# Reading an antibody interface with RegX3

The target, sensory transduction protein RegX3: MKLNEEEKKIFEDFLSFLQLHPELKKWELSSEPVLSLPDLEIDPSQRLVRCNQKEVGLTAKEYSLLCLLTVNNGRVLTYSQIYEKVWGEALTINERGTIGYHVRNLRKKLYSADPHHPFIIESVREVGYRFQTTS

The starting antibody Fv: VH: QVQLVQSGAEVKKPGASVKVSCKASGYTFTDYPIHWVRQAPGQGLEWVGWIRPDRGYPFYAQKFRGRVTMTRDTSISTAYMELSRLRSDDTAVYYCARGERKEIPSLLAYWGRGTLVTVSS VL: QAVLTQPPSVSGAPGQRVTISCTGSSSYIDDVDYFHWYQQLPGTAPKLLIYGNNKRPSGVPDRFSGSKSGTSASLAITGLQAEDEADYYCQSRDLSHNTEVFGGGTQLTVL

Structure prediction before any mutation:
Amino acid sequence: MKLNEEEKKIFEDFLSFLQLHPELKKWELSSEPVLSLPDLEIDPSQRLVRCNQKEVGLTAKEYSLLCLLTVNNGRVLTYSQIYEKVWGEALTINERGTIGYHVRNLRKKLYSADPHHPFIIESVREVGYRFQTTS
Amino acid sequence: QVQLVQSGAEVKKPGASVKVSCKASGYTFTDYPIHWVRQAPGQGLEWVGWIRPDRGYPFYAQKFRGRVTMTRDTSISTAYMELSRLRSDDTAVYYCARGERKEIPSLLAYWGRGTLVTVSS
Amino acid sequence: QAVLTQPPSVSGAPGQRVTISCTGSSSYIDDVDYFHWYQQLPGTAPKLLIYGNNKRPSGVPDRFSGSKSGTSASLAITGLQAEDEADYYCQSRDLSHNTEVFGGGTQLTVL
């Protein structure tokens, strides 16, 4: 999973803190820090995704894309931002096509788990992608 | 069996709102989405959106966002579609249809008879 | 957004075979899961005719059949009868926008 530098640092610090304080996990009674949105759960500690309570098997890139988009819910991320954060590289010749391939597969897996999921990974023409809930 | 009974025809003036109902029977209402599809006179089918009755989550076609609200009342197994700021080109028959969630997505196997909404000055 | 293109009209004589095409834009409907077809007789609600590309619900005659090839679908009607005169719509999902999409419809005339 790749985030901007500030988000990456915050996330890593939080995970490090949890590893040093295992007693905090016991207080939460089988619960780990989980990103929970309408019909979408992401558990970073287990690298687990559920859509409508069904586990969704994602590749490493699909998982990283989903995490990046969901932590930026409502914000448009550019092709360059997505590529750099997920692939860890500067721009390439075909970054847009590479991102599009993985987004297409991610959409199909989420649709297969719940065809009526109340969120969307939206293409923003000529700019990039945005995750949005439909409340 | 499965039945979707819609409210009667409506005549409205431009700028008003209309609320169409769709009462479901013959199945567990909260297990399936209700879609709304409209058809202007002499025109094709146009998808408006769906609502999941379990938690009341709606999803709207972009054309209707900001003007449509879909709700439900699970105690009477009824879905509603409200369209505001009506224009003459909103004149159409509005259908509700029960969707599928699992085996064959997007399937609209059961349709109401439609509700004619006429918008005229 | 995705577009499903159908011919505006088709015609055939009784007993003949007709086909109605439904062509999806390849940029949006790559690997479309399922196409469904609806028949709409004048003055009535649409009725499910074919689902899941090629399956017939109970009560639909076997002279109606559907197929899919990539992002395109086809409805075939053999042994054409006068009561088949109706409008026919294909439907699929636009995964990019998470929307249901109907074709523009095809008016079938029985000569």
């Amino acid at each position: 999973m790749k985030l901007n530098e500030e988000e990456k640092k915050i996330f890593e610090d939080f995970l490090s803190f949890l590893q040093l304080h295992p007693e905090l996990k016991k207080w939460e009674l089988s619960s780990e820090p989980v990103l929970s949105l309408p019909d979408l759960e992401i558990d970073p500690s287990q690298r687990l995704v559920r859509c409508n309570q069904k586990e969704v098997g994602l590749t490493a890139k699909e998982y990283s894309l989903l995490c990046l988009l969901t932590v930026n819910n409502g914000r448009v991320l550019t092709y360059s931002q997505i590529y750099e954060k997920v692939w860890g590289e500067a721009l390439t010749i075909n970054e847009r096509g590479t991102i599009g391939y993985h987004v297409r597969n991610l959409r199909k897996k989420l649709y297969s788990a719940d065809p009526h999921h109340p969120f969307i990974i939206e293409s923003v023409r000529e700019v990039g992608y945005r995750f949005q809930t439909t409340s | 069996q499965v039945q979707l009974v819609q409210s009667g025809a409506e005549v409205k003036k431009p700028g008003a709102s209309v609320k169409v109902s769709c009462k479901a029977s013959g199945y567990t209402f909260t297990d399936y989405p209700i879609h709304w599809v409209r058809q202007a006179p002499g025109q094709g089918l146009e998808w408006v959106g769906w609502i999941r009755p379990d938690r009341g989550y709606p999803f709207y076609a972009q054309k209707f966002r900001g003007r449509v609200t879909m709700t439900r009342d699970t105690s009477i197994s009824t879905a509603y579609m409200e369209l505001s700021r009506l224009r003459s080109d909103d004149t159409a028959v509005y259908y509700c249809a029960r969707g599928e969630r699992k085996e064959i997505p997007s399937l609209l196997a059961y349709w109401g008879r439609g509700t004619l909404v006429t918008v005229s000055s | 957004q995705a577009v499903l293109t159908q011919p505006p009209s088709v015609s055939g004589a009784p007993g003949q075979r007709v086909t109605i095409s439904c062509t999806g834009s390849s940029s949006y409907i790559d690997d479309v899961d399922y196409f469904h077809w609806y028949q709409q007789l004048p003055g009535t609600a649409p009725k499910l005719l074919i689902y899941g590309n090629n399956k017939r619900p109970s009560g639909v005659p076997d002279r109606f059949s559907g197929s899919k090839s990539g992002t395109s679908a086809s409805l075939a009607i053999t042994g054409l009868q006068a009561e088949d005169e109706a409008d026919y719509y294909c439907q699929s999902r636009d995964l990019s926008h998470n929307t249901e999409v109907f074709g523009g419809g095809t008016q079938l005339t029985v000569l």

Antibody residues carry H: or L: for the heavy or light chain, and target residues have no prefix. Numbering is sequential along each chain.

The site centres on the target loop from D114 to P118. Around it lie P38 and D39, a helix bearing R104, R107, K108 and Y111, a strand with F119 and I120, and the tail residues T134 and S135. All structures and binding changes here are computed, and none has been checked by measurement.

## Round 1: H:R101S and H:P105T

Q: In CDR-H3, H:R101 forms a salt bridge with D114, and H:P105 rests against Y111 and P115. Can the H:R101S, H:P105T variant out-bind the starting design?

A: No, it is predicted to fall short. Threonine keeps P115 and hydrogen-bonds to Y111, but serine only grazes K54 and P115. Losing the salt bridge or proline's rigidity may be the cost.

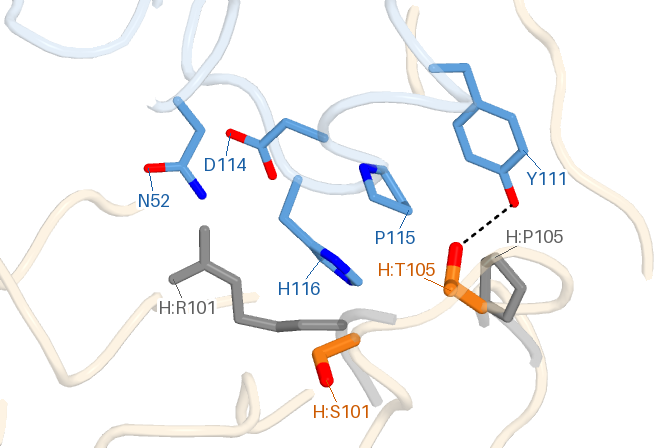
H:R101S and H:P105T near Y111, D114 and P115, with old side chains gray, new ones orange and target residues blue. Throughout, dashed lines are the polar contacts of just the one model drawn; only those that persist from model to model count as bonds in the text.

## Round 2: H:W50A and L:L95F

Q: H:W50 in CDR-H2 lies against H116 and H117, and L:L95 in CDR-L3 against Y111. True or false: with H:W50A and L:L95F, the antibody binds less tightly.

A: True, predicted binding is weaker. No reliable pose emerges, though shrinking tryptophan to a methyl group plausibly leaves the central loop unsupported.

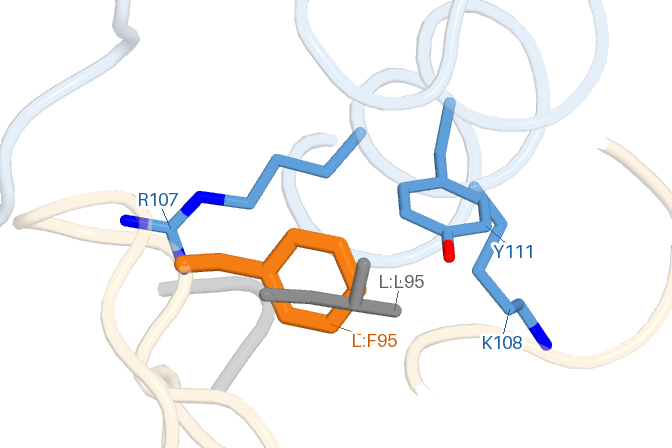
L:L95F beside R107, K108 and Y111.

## Round 3: H:F59H and H:R101N

Q: H:F59 in CDR-H2 touches I120 and T134, while H:R101 pairs with D114. Suppose we introduce H:F59H and H:R101N. What happens to binding?

A: Modelled binding stays put, and the starting design stands. Histidine keeps only T134, while asparagine trades the salt bridge for a hydrogen bond to H116, which may offset the losses.

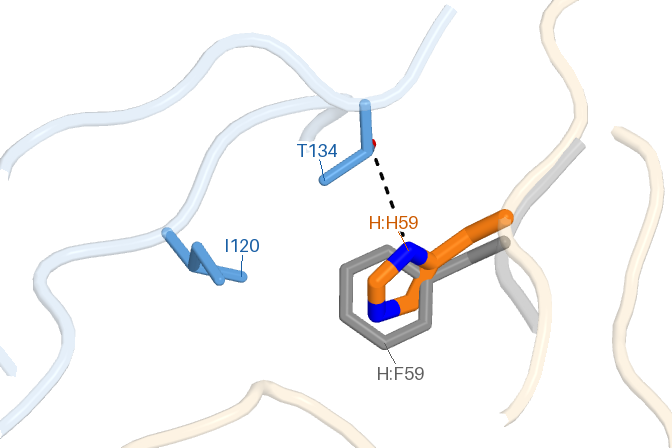
H:F59H beside I120 and T134.

## Round 4: H:R52K and H:P58L

Q: In CDR-H2, H:R52 forms salt bridges with D39 and D114, leans on H116 and hydrogen-bonds to its backbone. H:P58 just brushes T134. Which way do H:R52K and H:P58L shift affinity?

A: Upward; predicted affinity rises greatly, making this the best design so far. Lysine retains arginine's contacts, and leucine adds a backbone hydrogen bond to T134 and packing against S135. H:W50 also reaches P118, and L:N98 bonds to the F119 backbone. Replacing proline may free the backbone to meet the tail, but either mutation could contribute.

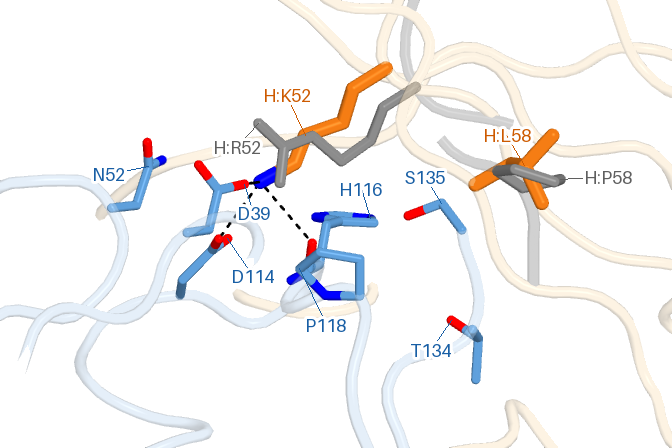
H:R52K and H:P58L among D39, D114, H116, T134 and S135.

## Round 5: H:W50D and H:L58F

Q: H:W50 now covers H116, H117 and P118, and H:L58 meets T134 and S135. Do H:W50D and H:L58F reduce binding?

A: Yes, the computed drop is large. Without a trustworthy pose the cause is uncertain, but burying a small charged group in place of a broad ring is probably costly.

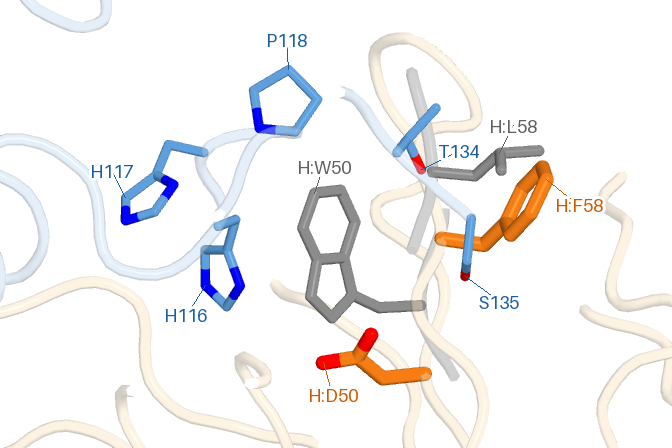
H:W50D and H:L58F with H116, H117, P118, T134 and S135.

## Round 6: L:R93I and L:N98L

Q: In CDR-L3, L:R93 touches Y111 and hydrogen-bonds to the P115 backbone. L:N98 touches I120 and bonds to the backbones of H117 and F119. How would binding shift with L:R93I and L:N98L?

A: It is not expected to shift, and neither is kept. Those hydrogen bonds disappear, but isoleucine retains Y111, leucine contacts Y111, H117 and I120, and L:D31 gains a backbone bond to K108. Nonpolar packing may make up the difference.

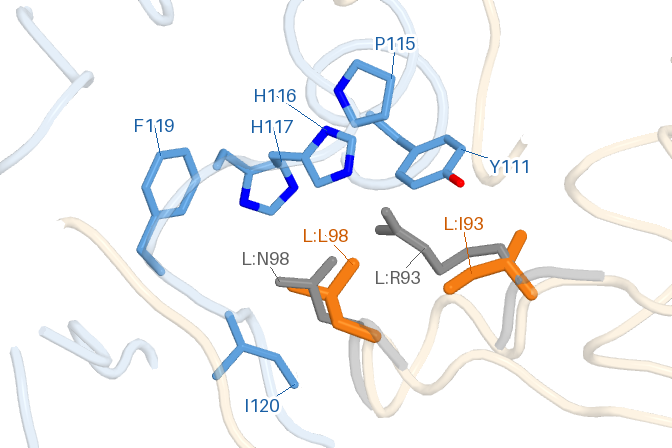
L:R93I and L:N98L near Y111, P115, H117, F119 and I120.

## Round 7: H:Y57L and H:S106T

Q: H:Y57 in CDR-H2 spans P38, D39 and P118, and H:S106 in CDR-H3 hydrogen-bonds to Y111. Can the H:Y57L, H:S106T variant out-bind the best design so far?

A: No, it falls short in the prediction. Leucine reaches only P118, and threonine scarcely meets Y111. The lost ring coverage and hydrogen bond apparently outweigh new packing by H:F59 and L:N98.

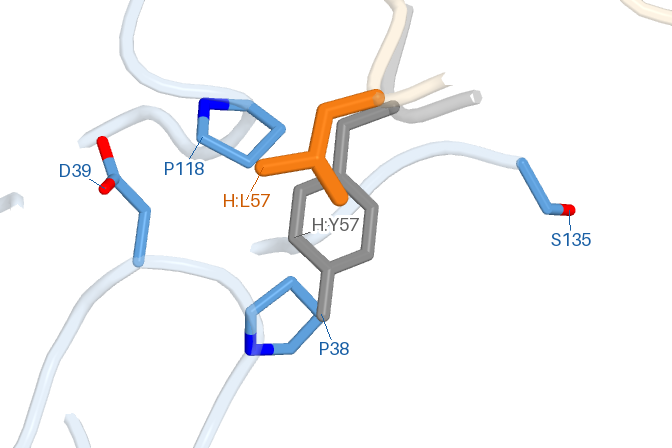
H:Y57L beside P38, D39 and P118.

## Round 8: L:R93H

Q: L:R93 still contacts Y111 and the P115 backbone. True or false: the L:R93H variant binds less tightly than the best design so far.

A: False; it is predicted to bind more tightly, and L:R93H is carried forward. Histidine keeps Y111 but loses the P115 bond, while L:N98 gains packing against H117. A compact ring may suit Y111 better than a long, charged chain does.

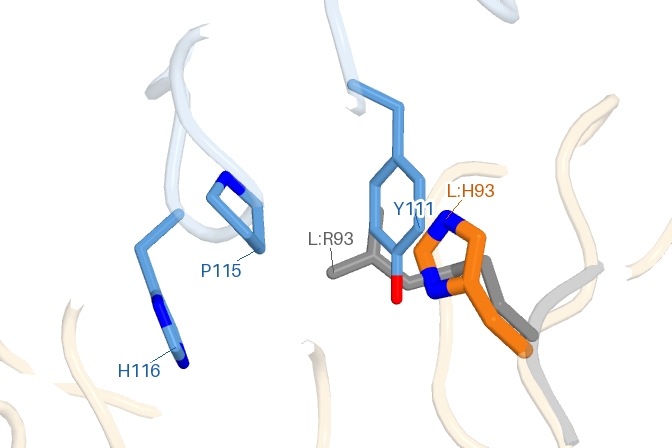
L:R93H beside Y111, P115 and H116.

## Round 9: H:E103D and L:D31P

Q: H:E103 in CDR-H3 has no lasting target contact, and L:D31 in CDR-L1 sits against K108. If we introduce H:E103D and L:D31P, what happens to binding?

A: Computed binding holds steady, and neither is adopted. H:D103 makes no lasting contact either, and proline merely skims R104, suggesting that this K108 contact matters little.

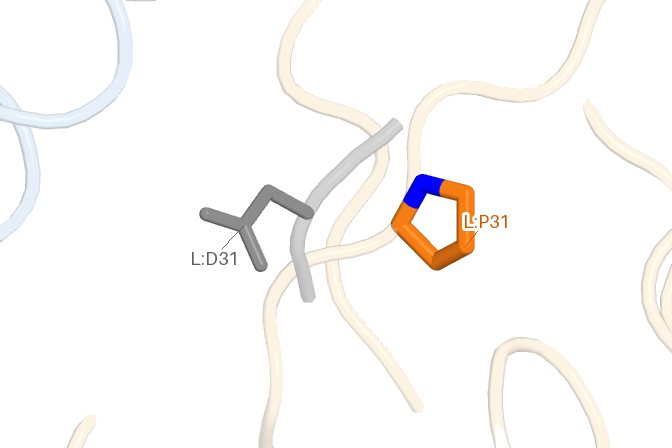
L:D31P, with the old binder laid onto the new pose and no target residue close enough to draw.

## Round 10: H:I104T and L:H97R

Q: H:I104 in CDR-H3 has no regular partner on the target, and L:H97 in CDR-L3 grazes I120. Predict the direction in which H:I104T and L:H97R shift affinity.

A: Neither direction; predicted affinity is about the same, so both are left behind. Their contacts are unchanged, probably because both positions are peripheral.

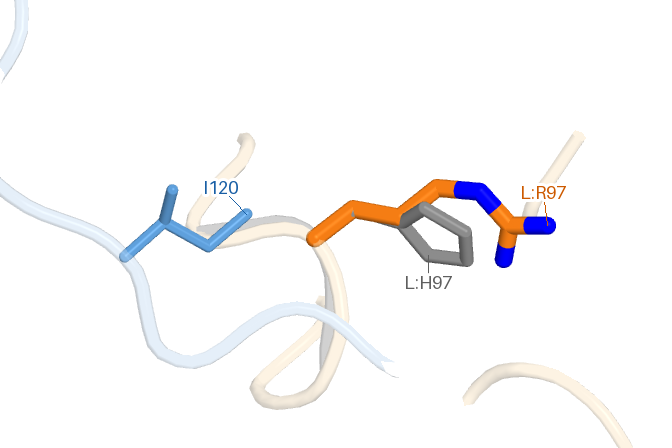
L:H97R near I120.

## Round 11: H:W50Y and L:L95Y

Q: H:W50 covers H116 through P118, and L:L95 now lies along R107, K108 and Y111. Do H:W50Y and L:L95Y reduce binding?

A: Yes, modelled binding drops. L:Y95 keeps the helix contacts. H:Y50 hydrogen-bonds to the H116 and H117 backbones but packs against H116 alone. H:H35 and H:S106 gain contacts, while H:P105 loses Y111. The added hydrogen bonds seem not to repay the lost packing.

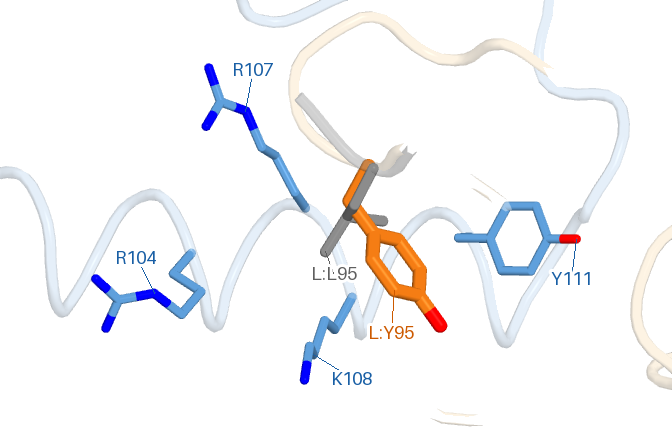
L:L95Y beside R104, R107, K108 and Y111.

## Round 12: H:W50S and H:P105Y

Q: H:W50 lies on the central loop, and H:P105 against Y111 and P115. How would binding shift if the antibody took on H:W50S and H:P105Y?

A: It is expected to weaken sharply. There is no dependable pose to inspect, but serine may leave a hollow, and tyrosine may crowd the space proline occupies.

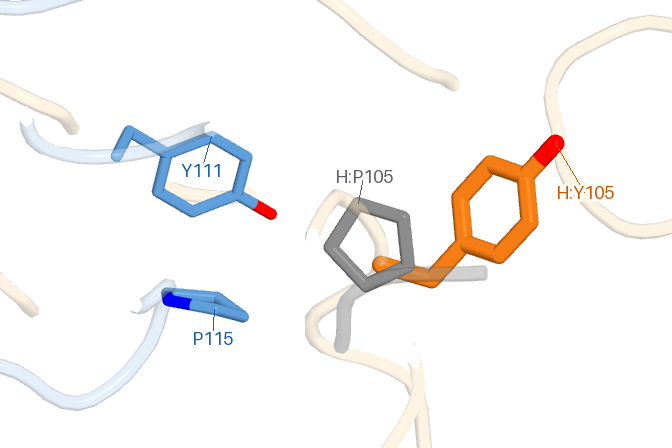
H:P105Y beside Y111 and P115.

## Round 13: H:L58T

Q: H:L58 now makes backbone hydrogen bonds to T134 and S135. Can the H:L58T variant out-bind the best design so far?

A: No, the prediction is a tie, and leucine stays. Threonine preserves the T134 bond, though not the one to S135, suggesting that the backbone matters more here than the side chain.

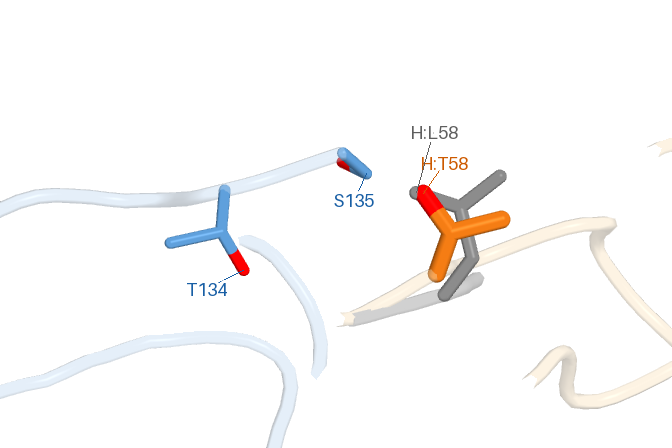
H:L58T beside T134 and S135.

## Round 14: H:F59I

Q: H:F59 rests on I120 and T134. True or false: the H:F59I variant binds less tightly than the best design so far.

A: True, and the predicted loss is large. Isoleucine keeps T134 but loses I120. Histidine also loses I120 in round 3, where the pair of mutations ties, so that contact is an incomplete explanation. A flat ring may fit here better than a branched chain.

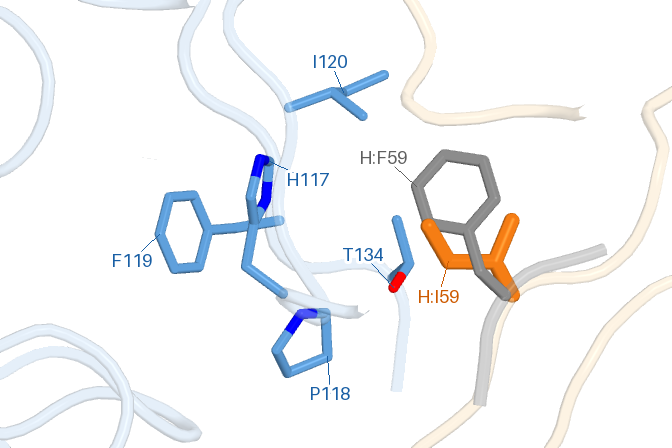
H:F59I near P118, F119, I120 and T134.

## Round 15: H:W50I

Q: H:W50 contacts H116, H117 and P118. Suppose we introduce H:W50I alone. What happens to binding?

A: Predicted binding decreases. Isoleucine touches only H116, and H:H35 loses its hydrogen bond to that residue, although H:L58 gains packing against T134. Nonpolar character seems insufficient without tryptophan's breadth, which fits every replacement tried here.

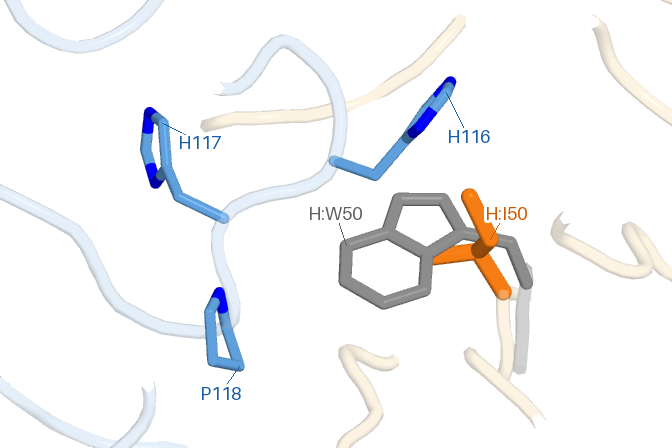
H:W50I beside H116, H117 and P118.

## Round 16: H:K52R and L:Y34P

Q: H:K52 engages D39, D114 and H116, while L:Y34 in CDR-L1 has no persistent target contact. Which way do H:K52R and L:Y34P shift affinity?

A: Downward; affinity is predicted to drop. The contacts do not explain it: arginine matches lysine, proline gains no partner, and L:D30 adds a salt bridge to K108. Lysine may fit better, or proline may distort CDR-L1.

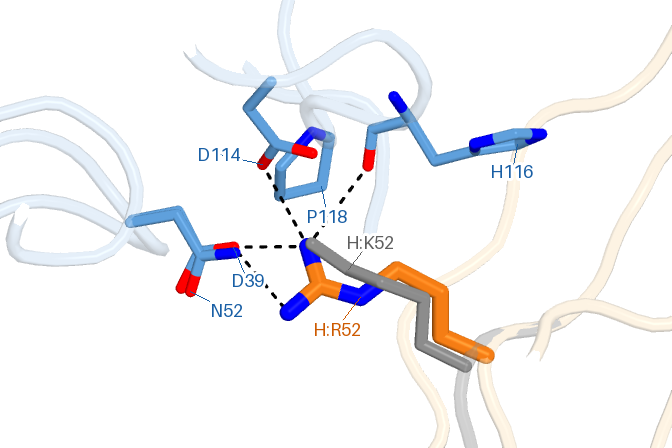
H:K52R among D39, D114 and H116.

## The resulting design

The overall best design carries H:R52K, H:P58L and L:R93H. Its interface is confidently modelled, and it is predicted to bind far better than the starting design.

Its sequence: VH: QVQLVQSGAEVKKPGASVKVSCKASGYTFTDYPIHWVRQAPGQGLEWVGWIKPDRGYLFYAQKFRGRVTMTRDTSISTAYMELSRLRSDDTAVYYCARGERKEIPSLLAYWGRGTLVTVSS VL: QAVLTQPPSVSGAPGQRVTISCTGSSSYIDDVDYFHWYQQLPGTAPKLLIYGNNKRPSGVPDRFSGSKSGTSASLAITGLQAEDEADYYCQSHDLSHNTEVFGGGTQLTVL

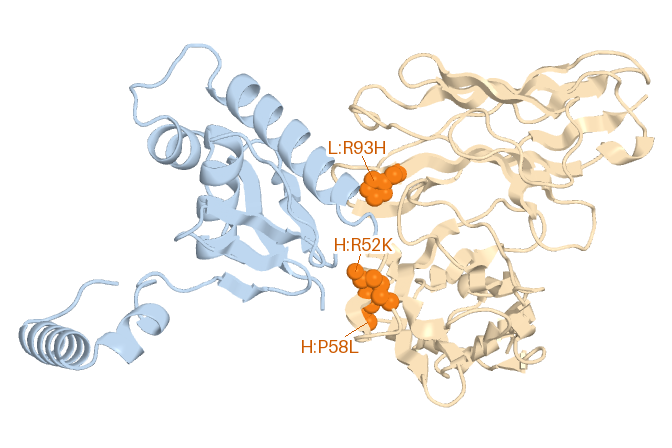
The final complex, with the target pale blue, the antibody pale orange and the side chains changed from the start as orange spheres.

## What this target wants

The predictions favor a binder that surrounds the central loop. H:P33 and H:H35 meet H116, while a broad tryptophan at H:50 covers H116 through P118. A positive side chain at H:52, lysine in the best design, pairs with D39 and D114. Aromatic rings are favored at H:57, over P38 and P118, and at H:59, beside I120. Leucine or threonine serves at H:58, where the backbone bonds to T134.

Around Y111, the predictions favor histidine over arginine at L:93, alongside H:P105, the hydroxyl of H:S106 and leucine at L:95. L:N98 bonds to the backbone of H117 and F119, although a variant with leucine there ties. H:103, H:104, L:31 and L:97 appear tolerant of the changes tried.

The clearest things to avoid are a smaller residue at H:50 and isoleucine at H:59. Changes at H:57, H:105, H:106 and L:95, and proline at L:34, also accompany weaker predicted binding, but only in pairs of mutations, so their individual costs remain uncertain.